Designing a minibinder against Acr from Lentilactobacillus

How can a small protein grip a surface that mixes greasy side chains, charges and exposed backbone? This site on Lentilactobacillus Acr poses that problem: covering nonpolar surface pays, but any polar group stripped of water needs a new partner.

Target sequence: MKLYFNELKDYSSNRPLEINETIDVKQQLLQRFPDQVLNASEFKISGVAFTDKGDVVTSLHVEGTLTVPSTRSLKPVDLPVDFQMDEIYVNSKAAEQRYDDEEAVFMVNEDGKIDIDNAVTENIVLQIPMIVLSSDEIAGNEEMPKGNDWEVLSSEEFQKRQEDTKKVDPRLAKLSQFFDDSED

Starting binder: GITEITYKVDGKTVTLTIDKDKVTLELSEPIPNPDFRPFLEYFQKLTRRWRSLLGDNIEVYVNEDKFIVVEADNGEALYFRLYGGITVQ

Every structure here is predicted, and every outcome comes from comparing computed interfaces, with nothing measured. Each trial edits the reference, the best binder so far, beginning with the starting design.

1. Q: Would you expect Y42→R + R49→E + L78→V to help this binder engage the target? A: No, predicted engagement is far worse. In the reference, helix residue Y42 nestles among target L74, P145, W150 and V152, R49 hydrogen-bonds to target P69's backbone, and strand residue L78 meets target R72 and V152. The variant cannot be placed reliably, perhaps because all three supports change together.

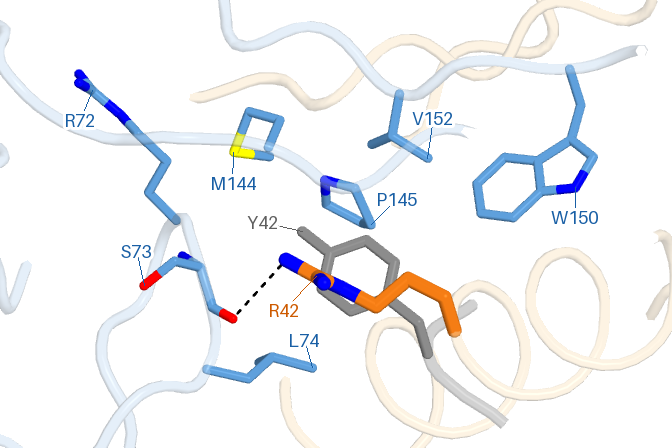
Y42→R near target R72, L74 and W150, with the old side chain gray, the new one orange and target residues blue. Dashes in these pictures mark polar contacts in a single prediction; only those that persist from model to model count as bonds in the text.

2. Q: Is F39→N + R49→L + D65→E + L78→K neutral for binding? A: No, it is predicted to be very detrimental, and no dependable binding position emerges. Helix residue F39 normally covers target W150, so making both it and L78 polar plausibly spoils nonpolar contact.

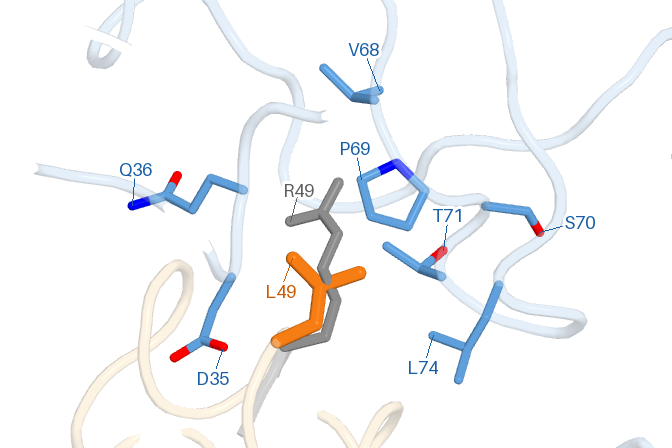
R49→L, overlaid on the reference pose, near target Q36, P69 and L74.

3. Q: How would you characterise the outcome of L46→W + K66→Y + L78→Y? A: Greatly impaired binding is predicted. Helix residue 46 and strand residue 78 both leave target R72, for target L74 and M144 respectively, and binder E76 loses its salt bridge to that arginine. The larger rings may disturb its surroundings. Position 66 makes no lasting contact.

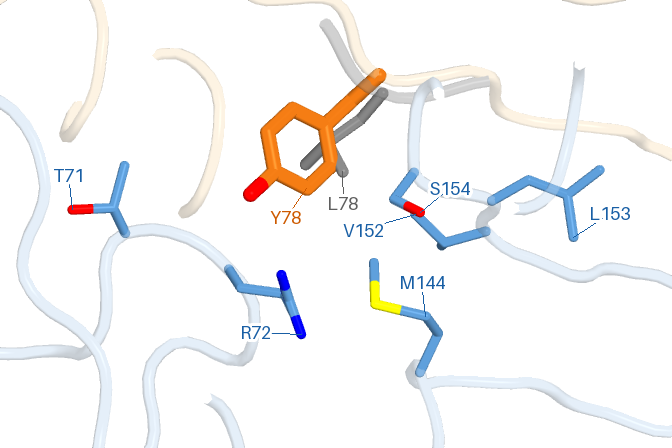
L78→Y near target R72, M144 and V152.

4. Q: Would you expect F80→N + Y83→H + I86→T to help? A: No, modelled engagement suffers badly, leaving the binder's placement uncertain. In the reference, strand residue F80 touches target V152 and loop residue Y83 lies along target D149 to E151, while I86 has no steady partner. Losing the greasy F80 is one possible cause.

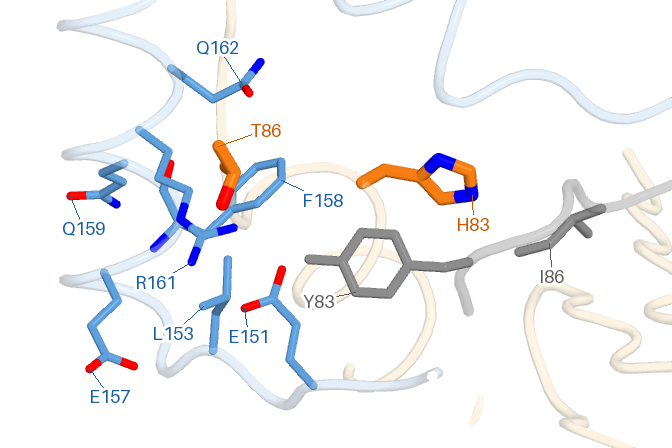
Y83→H + I86→T, overlaid on the reference pose, near target E151, F158 and R161.

5. Q: Is E76→D + Y83→M a neutral change? A: No, it is predicted to be detrimental. The shorter D76 keeps the salt bridge to target R72 but no longer reaches target I131. M83 keeps its backbone hydrogen bond but loses tyrosine's bond to target E151. A new salt bridge from binder R81 to that glutamate apparently cannot compensate.

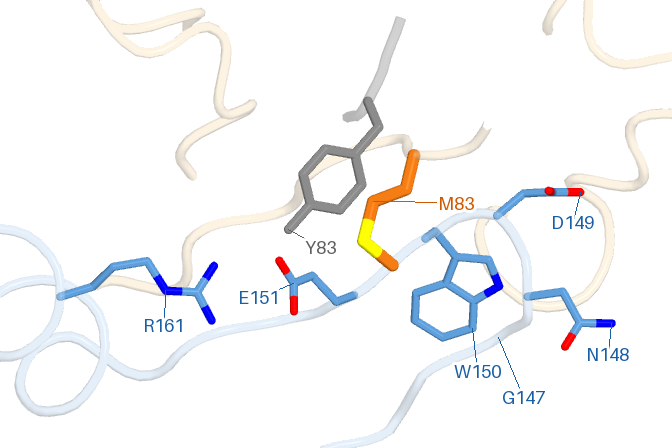
Y83→M near target D149, W150 and E151.

6. Q: What is the binding outcome of L54→Y + N63→W + I86→F? A: Predicted binding improves, and this becomes the reference. On the helix, Y54 keeps contact with target M130 and adds a hydrogen bond to its backbone. Strand residue 63, which only grazed target F158, now reaches target P170 and A173. Either gain could matter, whereas F86 finds no steady partner.

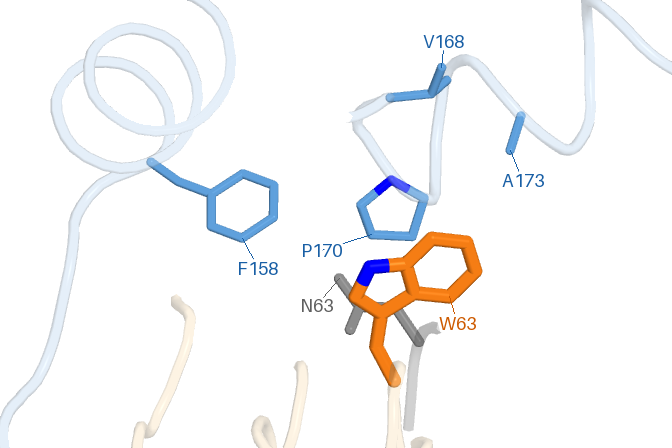
N63→W near target F158, P170 and A173.

7. Q: Should L46→V + L78→M help the binder engage? A: No, it is expected to hinder engagement. V46 still touches target L74, and M78 adds target R72 and M144 to its contact with V152. Binder Y42 and Y79 lose touch with target S73 and S155, but the contacts do not clearly explain the decline.

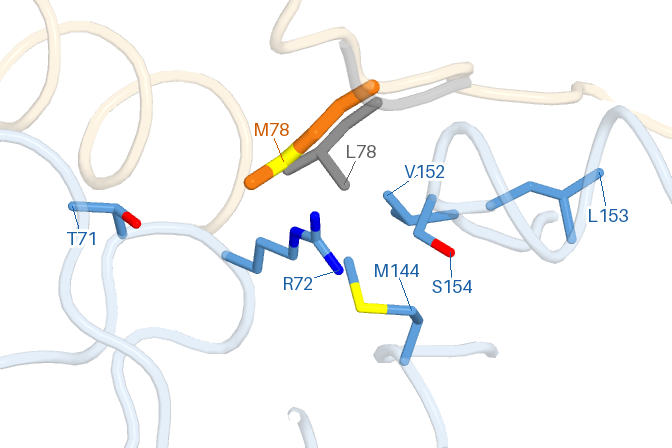
L78→M near target R72, M144 and V152.

8. Q: Is R49→Q + E76→V + F80→W + L82→Y neutral as far as binding goes? A: No, the computed harm is large. Q49 preserves the bond to target P69's backbone, and the new rings meet target W150 and D149. But V76 cannot pair with target R72, and binder E59 loses its salt bridge to target K174, losses that may outweigh the added contact.

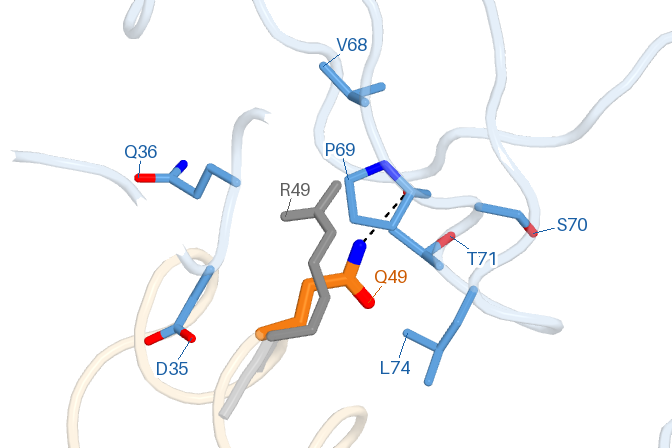
R49→Q near target Q36, P69 and T71.

9. Q: How would you characterise binding after P38→E + E59→R? A: It is predicted to improve, and both edits carry forward. Helix position 38 only brushes target W150 either way, while strand position 59 trades its salt bridge with target K174 for a glancing touch on target F179. The benefit may be indirect, since binder Y42 and W63 now settle against target W150 and F158.

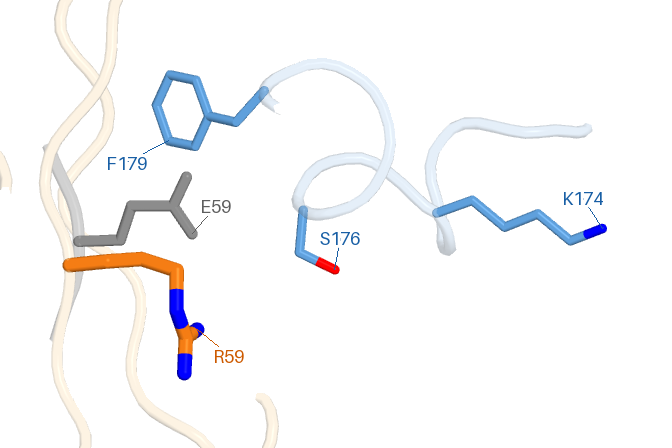
E59→R near target K174 and F179.

10. Q: Would you expect R49→F + N74→E + R81→E + Y83→G to help? A: Yes, modelled engagement improves, and all four edits enter the reference. F49 gives up a hydrogen bond but spreads over target Q36, P69, T71 and L74. Loop residue E74 meets target M130 more fully, and E81 gains a salt bridge to target R161 despite nearby target E151. G83 sheds tyrosine's contacts yet keeps the backbone bond to target D149. No single edit can claim the credit.

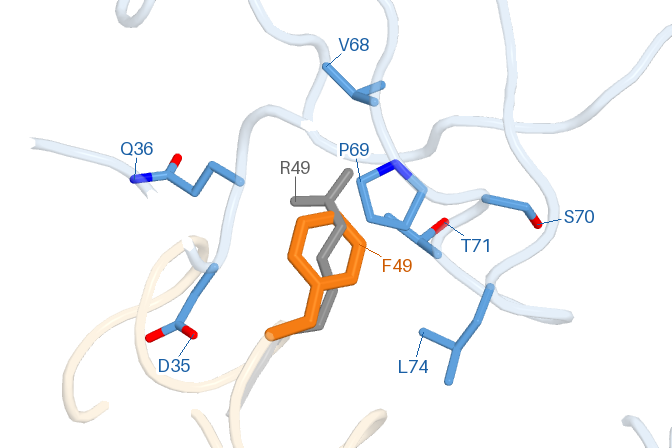
R49→F near target Q36, P69, T71 and L74.

11. Q: Is L78→S + G83→R neutral? A: No, predicted binding weakens. The small, polar S78 loses target R72 and scarcely reaches target V152. R83 forms a salt bridge with target E151 but also approaches the positive target R161. Lost packing, repulsion or both may be responsible.

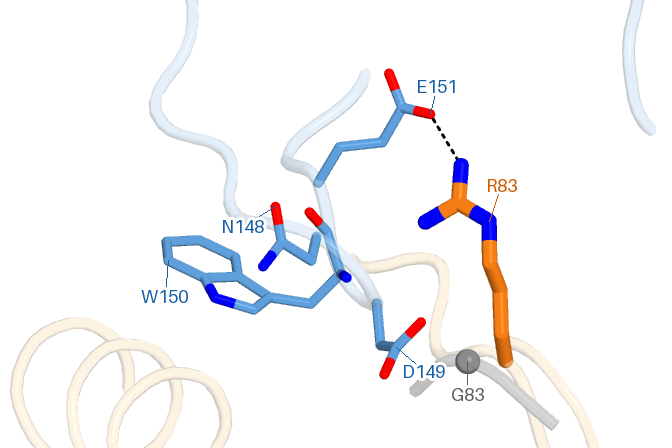
G83→R near target D149 and E151.

12. Q: What outcome follows from F39→Y + F67→H + E74→L + E81→D? A: Computed binding is impaired. Y39 and L74 retain their partners, but strand residue H67 loses target L153. The shorter D81 loses the bridge to target R161 while staying near target E151, which plausibly leaves repulsion unbalanced. Binder G83's backbone bond also disappears.

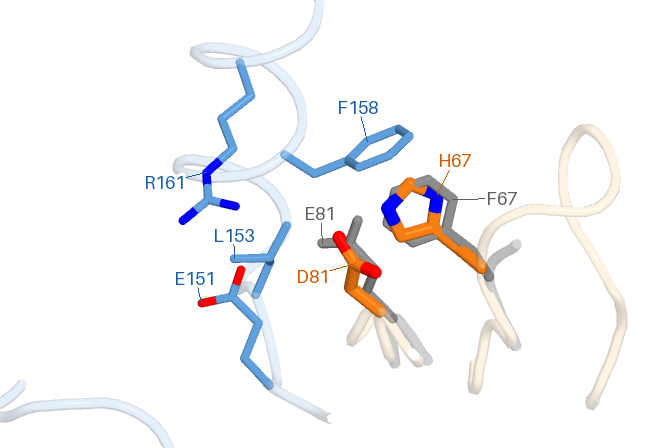
E81→D + F67→H near target E151, L153, F158 and R161.

13. Q: Would you expect E38→P + W63→N to aid engagement? A: No, restoring these starting residues is predicted to hinder it. In the reference, E38 rests against target W150, and W63 against target F158 and Q162. Their replacements only skim the two target rings, suggesting that at least one of these contacts matters.

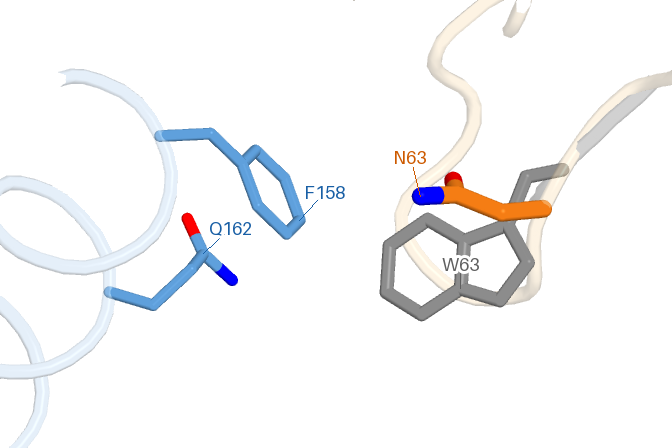
W63→N near target F158 and Q162.

14. Q: Is F67→M + E74→Q + F80→E + L82→P a neutral change? A: No, it is predicted to be severely detrimental, with no trustworthy arrangement of the complex. E80 puts charge where a ring met target V152, and P82, lacking a backbone NH, may distort the strand that pairs with the target.

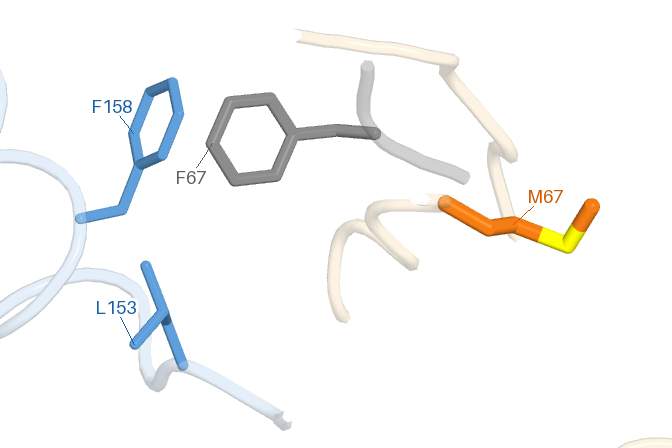
F67→M, overlaid on the reference pose, near target L153 and F158.

15. Q: How would you describe binding with E64→D + G75→W + Y79→E? A: It is greatly impaired in the prediction, and the binder shifts position. E79 keeps its backbone bond to target L153 but loses target S155 and sets a charge against target F158. W75 brings bulk to target M130, which binder E74 leaves. Either could cause the shift; position 64 has no steady contact.

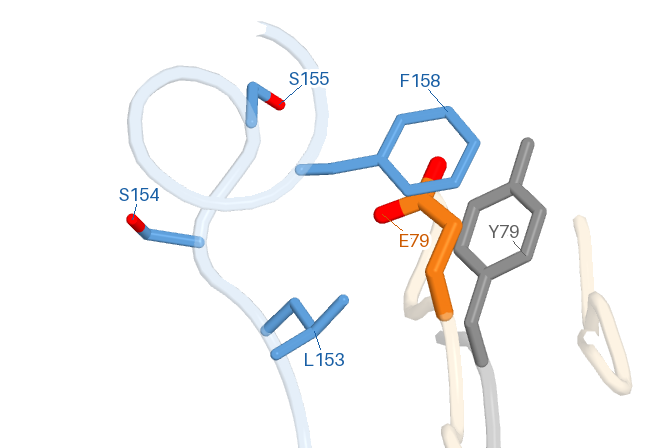
Y79→E near target L153, S155 and F158.

16. Q: Should L78→F + L82→M help this binder engage? A: No, modelled engagement declines. F78 adds target M144 and M82 meets target W150 more closely, but binder W50 and Y79 no longer rest against target T71 and S155. Extra bulk may unsettle neighbouring contacts.

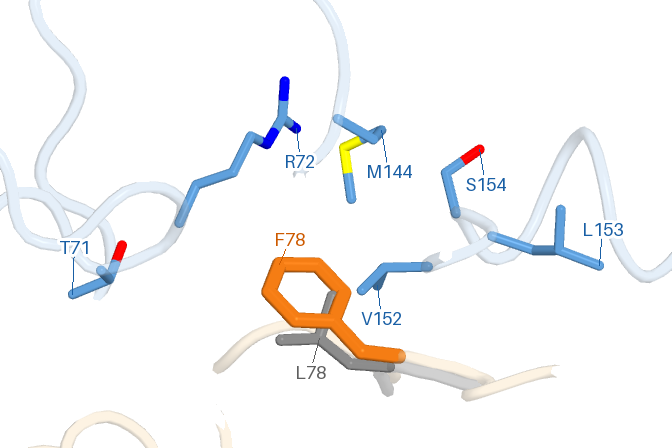
L78→F near target R72, M144 and V152.

The best design is that of trial 10, combining P38→E + R49→F + L54→Y + E59→R + N63→W + N74→E + R81→E + Y83→G + I86→F. Its interface is confidently modelled, and it is predicted to bind far better than the start.

Final binder: GITEITYKVDGKTVTLTIDKDKVTLELSEPIPNPDFREFLEYFQKLTRFWRSLYGDNIRVYVWEDKFIVVEADEGEALYFELGGGFTVQ

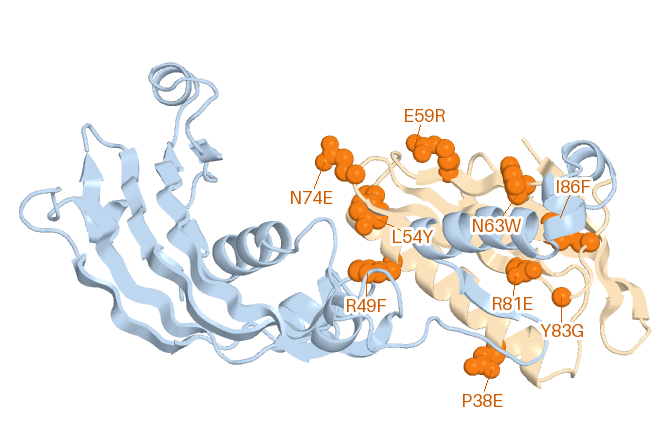
The final complex, with the target pale blue, the binder pale orange and side chains that differ from the start as orange spheres.

So what does this target want? The predictions favor a binder strand whose backbone, at positions 79, 81 and the adjoining 83, pairs with target L153, E151 and D149. Around it they favor aromatic side chains: F39 and Y42 on target W150, F80 on target V152, and W63, F67 and Y79 on target F158. Along the helix, F49 covers the target loop around P69, while W50 and Y54 hydrogen-bond to the backbone of target T71 and M130. Glutamates at binder positions 76 and 81 reach target R72 and R161.

Because edits always come in groups, single-position preferences remain inferences. With that caution, the predictions favor keeping leucine at binder position 78, where smaller, larger and charged replacements all appear in poorer designs. They also argue against shortening those two glutamates, putting proline in the pairing strand, or replacing the central aromatic residues with polar ones.